Our starting design is a nanobody, a single antibody domain, modelled against the helices of the flagellar secretion chaperone FliS from Eubacteriales. Every structure and every effect on binding here comes from computation, and none has been measured.

The target sequence: MIAKDPYKSYQQNAVLSAAPEELTTMLYQRLVKDLKLARESVEKKDIEAAHRCITHAQDIIAHLLDTLDTSYEVGQNLQLMYDYMNRRLVEANIKKDPEILREIAGYAAELRDTWVQAVKQVKTGVAAGS

The starting nanobody: QVQLQESGGGLVQPGGSLRLSCAASGRTSGILFSSWFRQAPGKEREFVATALRSSSLLFYADSVQGRFTVSRDNAKNTVYLQMNSLKPEDTAVYYCAIGARRGGTNYDYYWGQGTQVTVSS

Computed backbone of the complex, before any changes:
Amino acid sequence: MIAKDPYKSYQQNAVLSAAPEELTTMLYQRLVKDLKLARESVEKKDIEAAHRCITHAQDIIAHLLDTLDTSYEVGQNLQLMYDYMNRRLVEANIKKDPEILREIAGYAAELRDTWVQAVKQVKTGVAAGS
Amino acid sequence: QVQLQESGGGLVQPGGSLRLSCAASGRTSGILFSSWFRQAPGKEREFVATALRSSSLLFYADSVQGRFTVSRDNAKNTVYLQMNSLKPEDTAVYYCAIGARRGGTNYDYYWGQGTQVTVSS
Repeated sequence: MIAKDPYKSYQQNAVLSAAPEELTTMLYQRLVKDLKLARESVEKKDIEAAHRCITHAQDIIAHLLDTLDTSYEVGQNLQLMYDYMNRRLVEANIKKDPEILREIAGYAAELRDTWVQAVKQVKTGVAAGS
Repeated sequence: QVQLQESGGGLVQPGGSLRLSCAASGRTSGILFSSWFRQAPGKEREFVATALRSSSLLFYADSVQGRFTVSRDNAKNTVYLQMNSLKPEDTAVYYCAIGARRGGTNYDYYWGQGTQVTVSS
């Protein structure tokens, strides 16, 4: 739990900024959706749909990188995660590799779930474990 | 700093159309994205639509997909929300928001004051 406290605290501070948390929530949801659709498209051999979904997911990750606060250590760790996801998605797009897409969809789902919990904590006025 | 002014709201019948405008003034270099939100009385603010900077990457809430279209006029520093096939449940105050670069790698959000849209028969 100690390793999750700095990450959760960073996400709660991001929600407390003037930023509209609804946009980030929507972007994580669409990222997960895009990666699932990309995997399905690869499995159906719909190469054009797979390309569109992967590039759409990469555009979302690029926005998340562009809006990341790297003055915090957790933000720097998130930068490394987003960079990794982007590099793997380049490879997945070239190879049309559904196993890479499954891996990255898993990371995206975890990011979404962590963010949703941070939003809940801020809205209830309770900072868990702090 | 950036200031936002929304306009174009009003009263319209179900099935009608309105076009909202969000004019940005002040320093506008480094705009990362623009978004529309709405808040109906007694409800939480909800996401409506966004356009990410420099890309054709557009996102819409499921409730407005296919009926609303976001666009931008860079020469006028203005973002538009075209609202077609309006329903009573679209009644809300609509807010424009932008993400603009501050020093370093971070950004700030700027909000307009809102414009009322009322859809009633």

Numbering runs sequentially along each chain, without an antibody scheme. The nanobody uses both its framework and its three binding loops, the CDRs. Framework residues Phe37, Phe47 and Trp111 cover the target's Pro20, Glu22 and Met26, with salt bridges nearby. CDR1 and CDR2 lie against helical residues including Leu23, Arg30, Asp59 and His63, while CDR3 reaches Ala18 to Pro20 and Thr67. We compare each variant with the parent, the best design so far, and always name changes by their position in the binder.

We begin with p.Thr50Ile/p.Leu57Asn in CDR2, where Thr50 rests on the target's Leu23 and Leu57 on its Asp59. Predicted binding is essentially unchanged. Ile50 still meets Leu23 and Asn57 hydrogen-bonds to Asp59, but the binder's Phe59 leaves the target's Met26 and Leu27. These effects may cancel, and the parent stays.

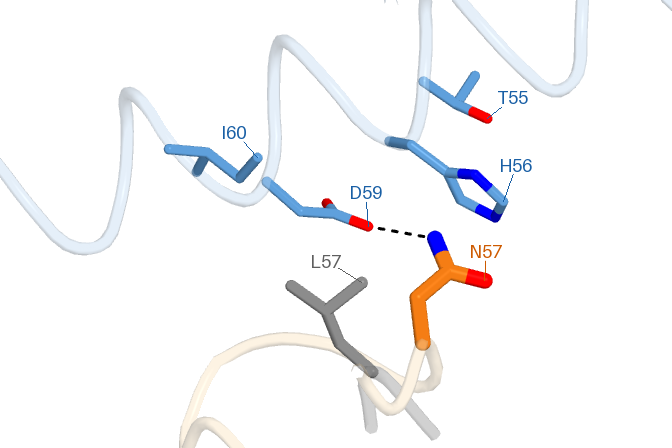
The change p.Leu57Asn near the target's His56, Asp59 and Ile60, with the old side chain gray, the new one orange and target residues blue. These views use one predicted model apiece and draw its polar contacts as dashes; only those that persist from model to model count as bonds in the text.

Next, p.Leu57Ile alone rearranges the greasy side chain lying on the target's Asp59. The prediction holds level. Isoleucine makes the same contact, and a new salt bridge from the binder's Arg53 to the target's Asp66 brings no evident benefit. The two isomers seem interchangeable here.

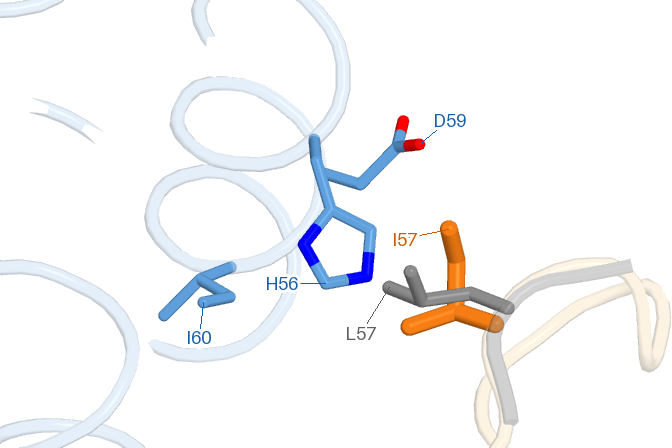
Here p.Leu57Ile appears with the target's His56, Asp59 and Ile60.

In CDR1, p.Leu32Asn/p.Ser35Phe alters a leucine that grazes the target's Asp66 and Thr67 and a serine just within reach of its Leu23. The result is a large predicted loss. The model finds no reliable way to seat this variant, so there are no contacts to interpret. The phenyl ring may be too bulky, but either change could be responsible.

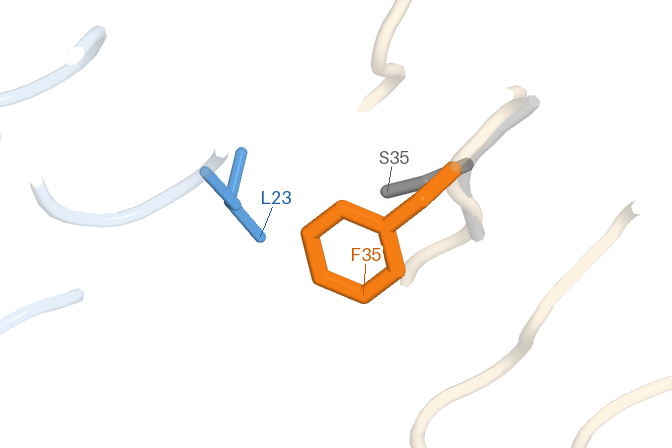
The change p.Ser35Phe beside the target's Leu23, with the variant laid onto the parent's pose.

With p.Leu57Gln, we return to the leucine on the target's Asp59. This gives a predicted gain and becomes the parent. Gln57 lies against the target's His56 and hydrogen-bonds to its Arg30, which gives up its links to the binder's Tyr60 and Asp62. The binder's Ser54 also bonds to the backbone of the target's Asp59. A long, neutral amide plausibly suits this polar patch, reaching farther than asparagine and offering hydrogen bonds that leucine cannot.

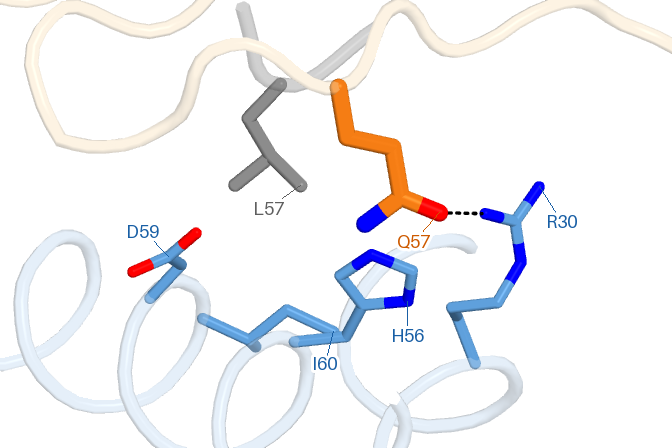
The change p.Leu57Gln among the target's Arg30, His56, Asp59 and Ile60.

In CDR3, p.Asn106Gly removes a side chain that only brushes the target's Asp69 and Ser71. We get a predicted gain, and the new parent carries both Gln57 and Gly106. The glycine forms a backbone-to-backbone hydrogen bond with the target's Leu68, while Gln57 picks up the target's Asp34. Glycine is small and tolerates unusual backbone angles, which probably lets the two loops draw together.

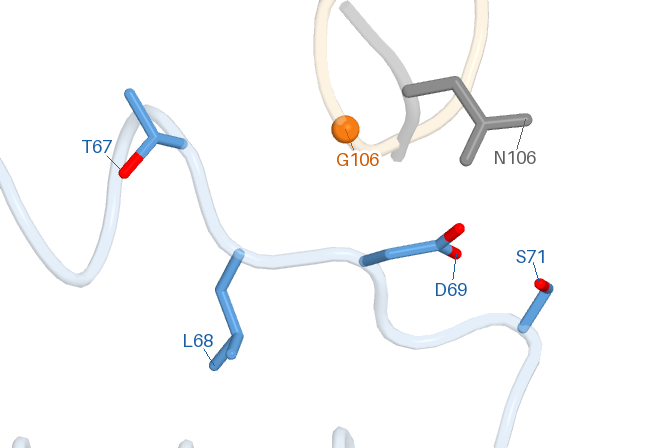
A view of p.Asn106Gly with the target's Thr67, Leu68, Asp69 and Ser71.

Farther along CDR3, p.Tyr109Ile replaces a ring that sits on the target's Ala19 and Pro20. Neither a gain nor a loss is predicted. Isoleucine keeps only the Pro20 contact, suggesting that a smaller nonpolar group is enough here.

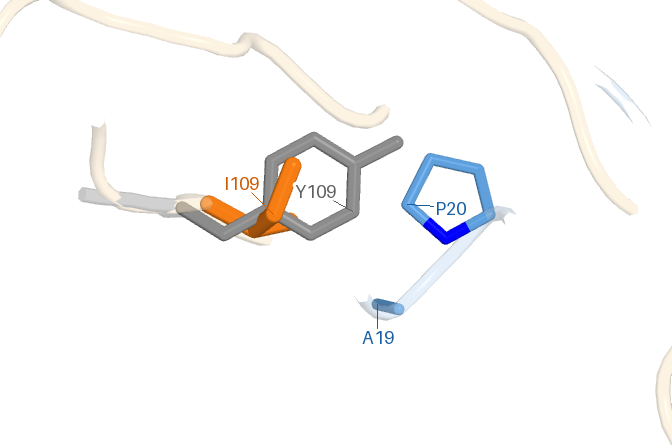
The change p.Tyr109Ile next to the target's Ala19 and Pro20.

The variant p.Thr105Ser trims a residue that hydrogen-bonds to the target's Leu68 and Thr70 and touches its Asp69 and Ser71. Computed binding stays about where it was. Serine retains a hydroxyl and bonds to Asp69 and Thr70, so the missing methyl group appears dispensable.

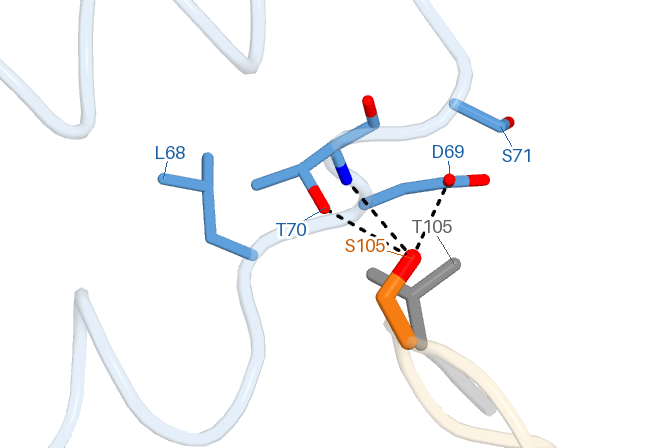
Here p.Thr105Ser faces the target's loop from Leu68 to Ser71.

Back in CDR2, p.Leu58Phe changes a residue whose backbone hydrogen-bonds to the target's Arg30. A predicted loss follows. Phe58 hardly reaches Arg30, and its neighbour Gln57 loses the target's Asp34, although other contacts form. Perhaps the larger ring shifts this stretch of backbone without finding a surface of its own.

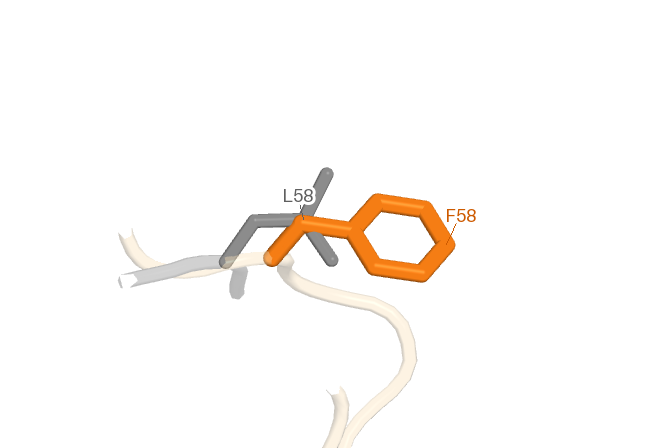
A close-up of p.Leu58Phe, with no target residue near enough to be drawn.

Now p.Tyr109Phe takes the hydroxyl off the ring covering the target's Ala19 and Pro20. The variant is predicted to match the parent. Both contacts survive, and together with the isoleucine result this suggests that the position mainly supplies nonpolar surface.

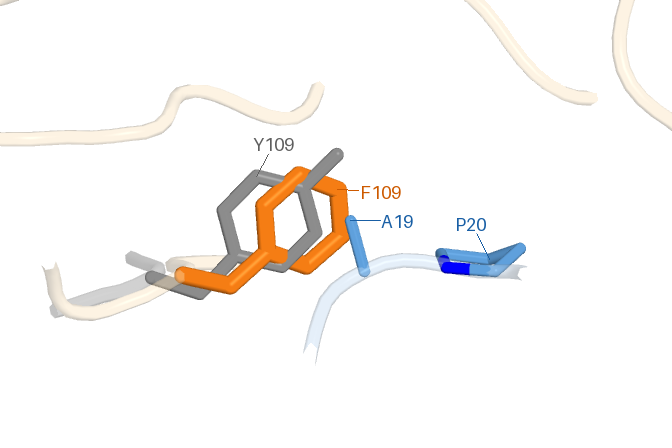
The change p.Tyr109Phe beside the target's Ala19 and Pro20.

Two leucines change in p.Leu32Ala/p.Leu52Arg. In the parent, Leu32 lies on the target's Asp66 and Thr67, and Leu52 on its His63. The pair brings a predicted loss. Arg52 makes a hydrogen bond to His63 and a salt bridge to Asp66, but Ala32 is nearly out of contact. The nanobody shifts, and its Ser54 loses the target's Asp59 backbone and His63. An attractive charge pair apparently cannot make up for the altered fit, though we cannot separate the two changes.

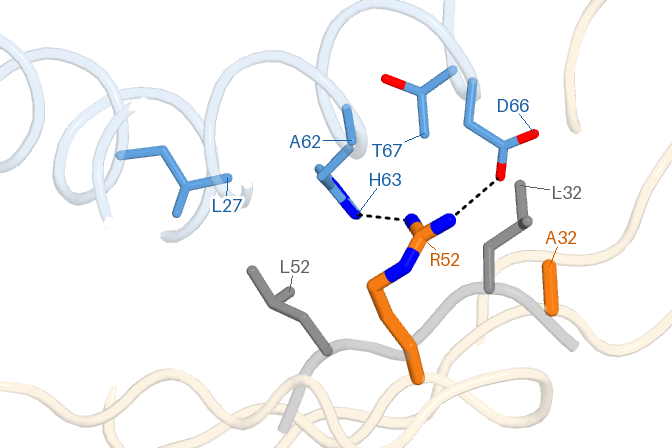
The changes p.Leu32Ala/p.Leu52Arg with the target's Leu27, His63, Asp66 and Thr67.

The variant p.Leu32Asn/p.Leu52Val replaces the same leucines over the target's His63, Asp66 and Thr67. Here the predicted loss is large. Asn32 hydrogen-bonds to Asp66, Val52 scarcely reaches His63, and the pose moves again. Leucine's nonpolar bulk may help seat the loops on this helix. Every variant lacking Leu32 has fared worse, but each also carries a second change.

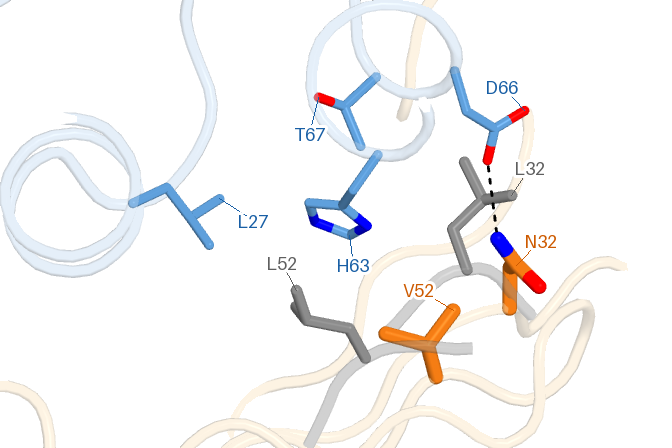
A view of p.Leu32Asn/p.Leu52Val near the target's Leu27, His63, Asp66 and Thr67.

With p.Ser56Ile, we enlarge a CDR2 residue that only skims the target's His56. This produces a large predicted loss. Ile56 finds no lasting partner, and the binder's Ser54 loses its hold on the target's Asp59 backbone and His63. A bulky, branched side chain may distort the loop, so even a residue at the edge of the interface can matter.

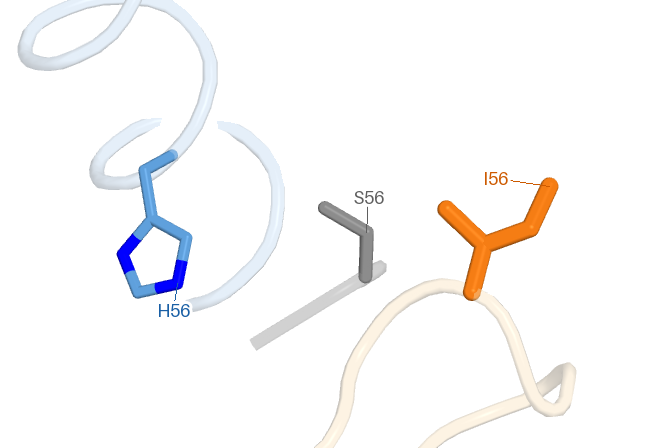
The change p.Ser56Ile beside the target's His56.

In CDR1, p.Phe33Ile replaces a ring spanning the target's Leu23, His63 and Thr67. The model returns a predicted loss. Isoleucine keeps the first two contacts, but both it and the binder's Leu32 lose Thr67 as the pose shifts. In this setting, the ring's reach seems to help position the nanobody.

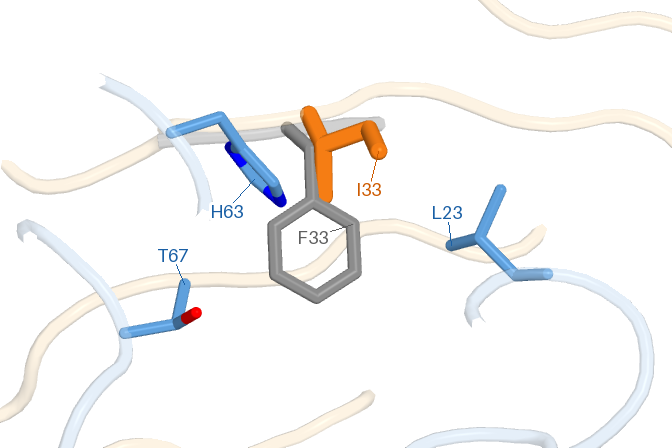
Here p.Phe33Ile is shown with the target's Leu23, His63 and Thr67.

The change p.Gln57Ile removes an amide that hydrogen-bonds to the target's Arg30, Asp34 and His56 backbone. It comes out as a predicted loss. Isoleucine merely leans on His56 and Asp59, and the binder's Ser54 again loses its backbone bond to the target. This agrees with the earlier variants, in which isoleucine matches leucine and glutamine beats it, probably through its polar tip.

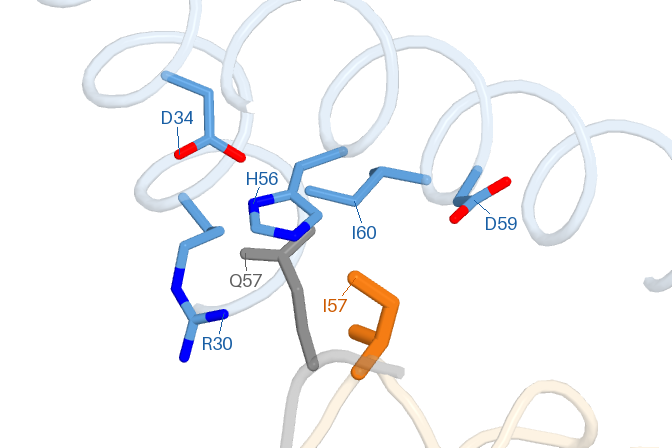
The change p.Gln57Ile amid the target's Arg30, Asp34, His56, Asp59 and Ile60.

Then p.Thr105Lys puts a long, charged side chain in place of the threonine bonded to the target's Leu68 and Thr70. The prediction barely moves. Lysine makes only glancing contact with Leu68 and Asp69, forming no salt bridge. The threonine's hydrogen bonds therefore seem to add little, perhaps because water can serve this loop equally well.

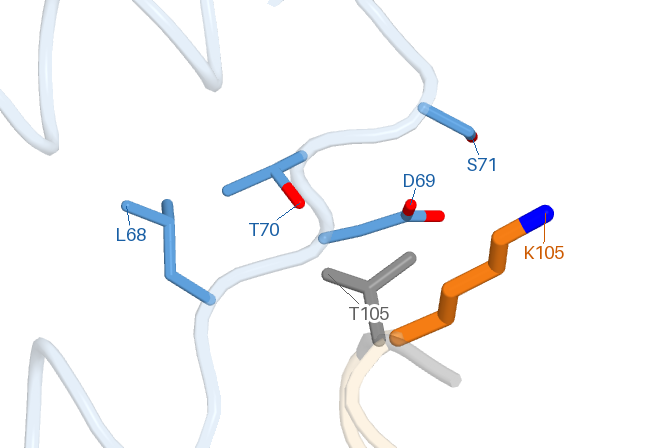
A view of p.Thr105Lys along the target's Leu68 to Ser71.

With p.Ser56Ala, we remove the hydroxyl from the serine at the fringe of the target's His56. No appreciable change is predicted. Alanine just brushes the target's Asp59. The binder's Gln57 loses its bonds to the target's Arg30 and Asp34, while framework contacts grow. Set beside isoleucine, this suggests that smallness matters more than polarity at position 56.

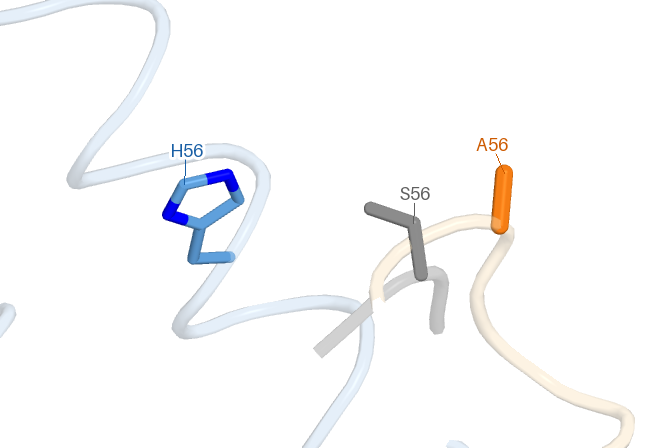
The change p.Ser56Ala near the target's His56.

The pair p.Phe33Val/p.Tyr109Phe changes one ring on the target's Leu23, His63 and Thr67 and another on its Ala19 and Pro20. Predicted binding is on a par with the parent, which stays. Val33 touches only His63, while Phe109 now extends to Leu23. That ring may fill space the valine leaves open, but the contacts do not settle why this pair is tolerated when isoleucine alone at 33 is not.

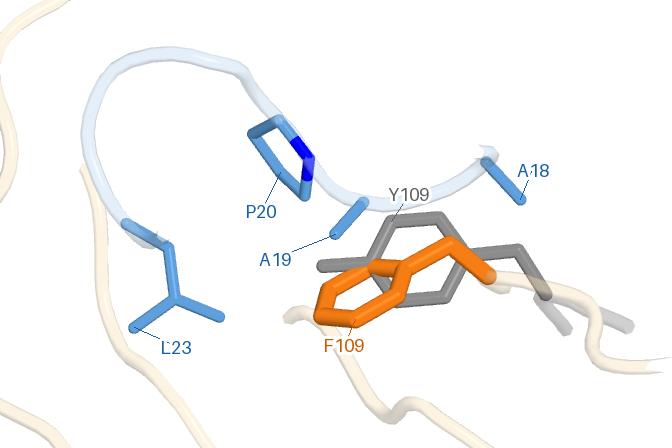
The change p.Tyr109Phe with the target's Ala18, Ala19, Pro20 and Leu23.

In p.Phe59Tyr/p.Tyr107Ser, the CDR2 phenylalanine starts on the target's Met26, Leu27 and Arg30, and the CDR3 tyrosine on its Thr67. Together they yield a predicted gain and become the parent. Tyr59 keeps those contacts and adds the target's Ile60. Ser107 still touches Thr67 and hydrogen-bonds to the target's Ala18 backbone. The binder's Phe33 and Phe37 extend their reach on the target's Pro20, Glu22 and Leu23, although Gln57 gives up its bonds to Arg30 and Asp34. Closer nonpolar packing may explain the gain, but neither change can be credited alone.

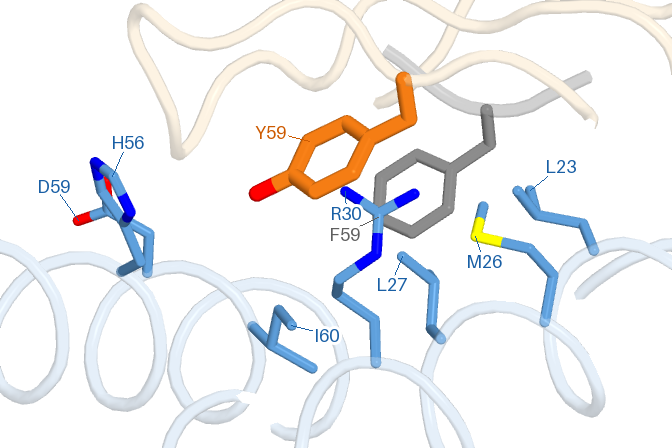
The change p.Phe59Tyr with the target's Met26, Leu27, Arg30 and Ile60.

That makes p.Leu57Gln/p.Phe59Tyr/p.Asn106Gly/p.Tyr107Ser the best design overall, with a large predicted gain over the start and a confidently modelled interface.

Its sequence: QVQLQESGGGLVQPGGSLRLSCAASGRTSGILFSSWFRQAPGKEREFVATALRSSSQLYYADSVQGRFTVSRDNAKNTVYLQMNSLKPEDTAVYYCAIGARRGGTGSDYYWGQGTQVTVSS

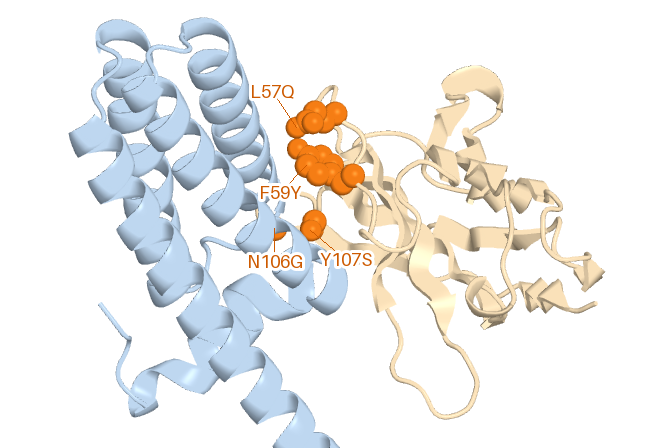
The final complex, with the target pale blue, the binder pale orange and side chains that differ from the start as orange spheres.

So what does this target want? The predictions favor broad nonpolar cover over its Pro20, Leu23, Met26, Leu27 and His63, supplied by the binder's Phe33, Phe37, Phe47, Leu52 and Tyr59, with Leu32 against the target's Asp66 and Thr67. Phenylalanine is the safer choice at 33, though valine is tolerated alongside Phe109. The framework salt bridges from Glu44 to the target's Lys123 and from Arg45 to its Glu22 are present at the end, but no variant changes those residues.

At the polar patch around the target's His56 and Asp59, the predictions favor glutamine at binder position 57, even though its partners vary, with a small residue at 56 and leucine at 58. In CDR3 they favor glycine at 106 for a backbone bond to the target's Leu68, and serine at 107 in combination with Tyr59. Position 105 is permissive, and 109 accepts either a ring or isoleucine.

They argue against added bulk at binder positions 56 and 58, against replacing Leu32 together with Leu52 or Ser35, and against trusting a new hydrogen bond or salt bridge when the surrounding fit is disturbed.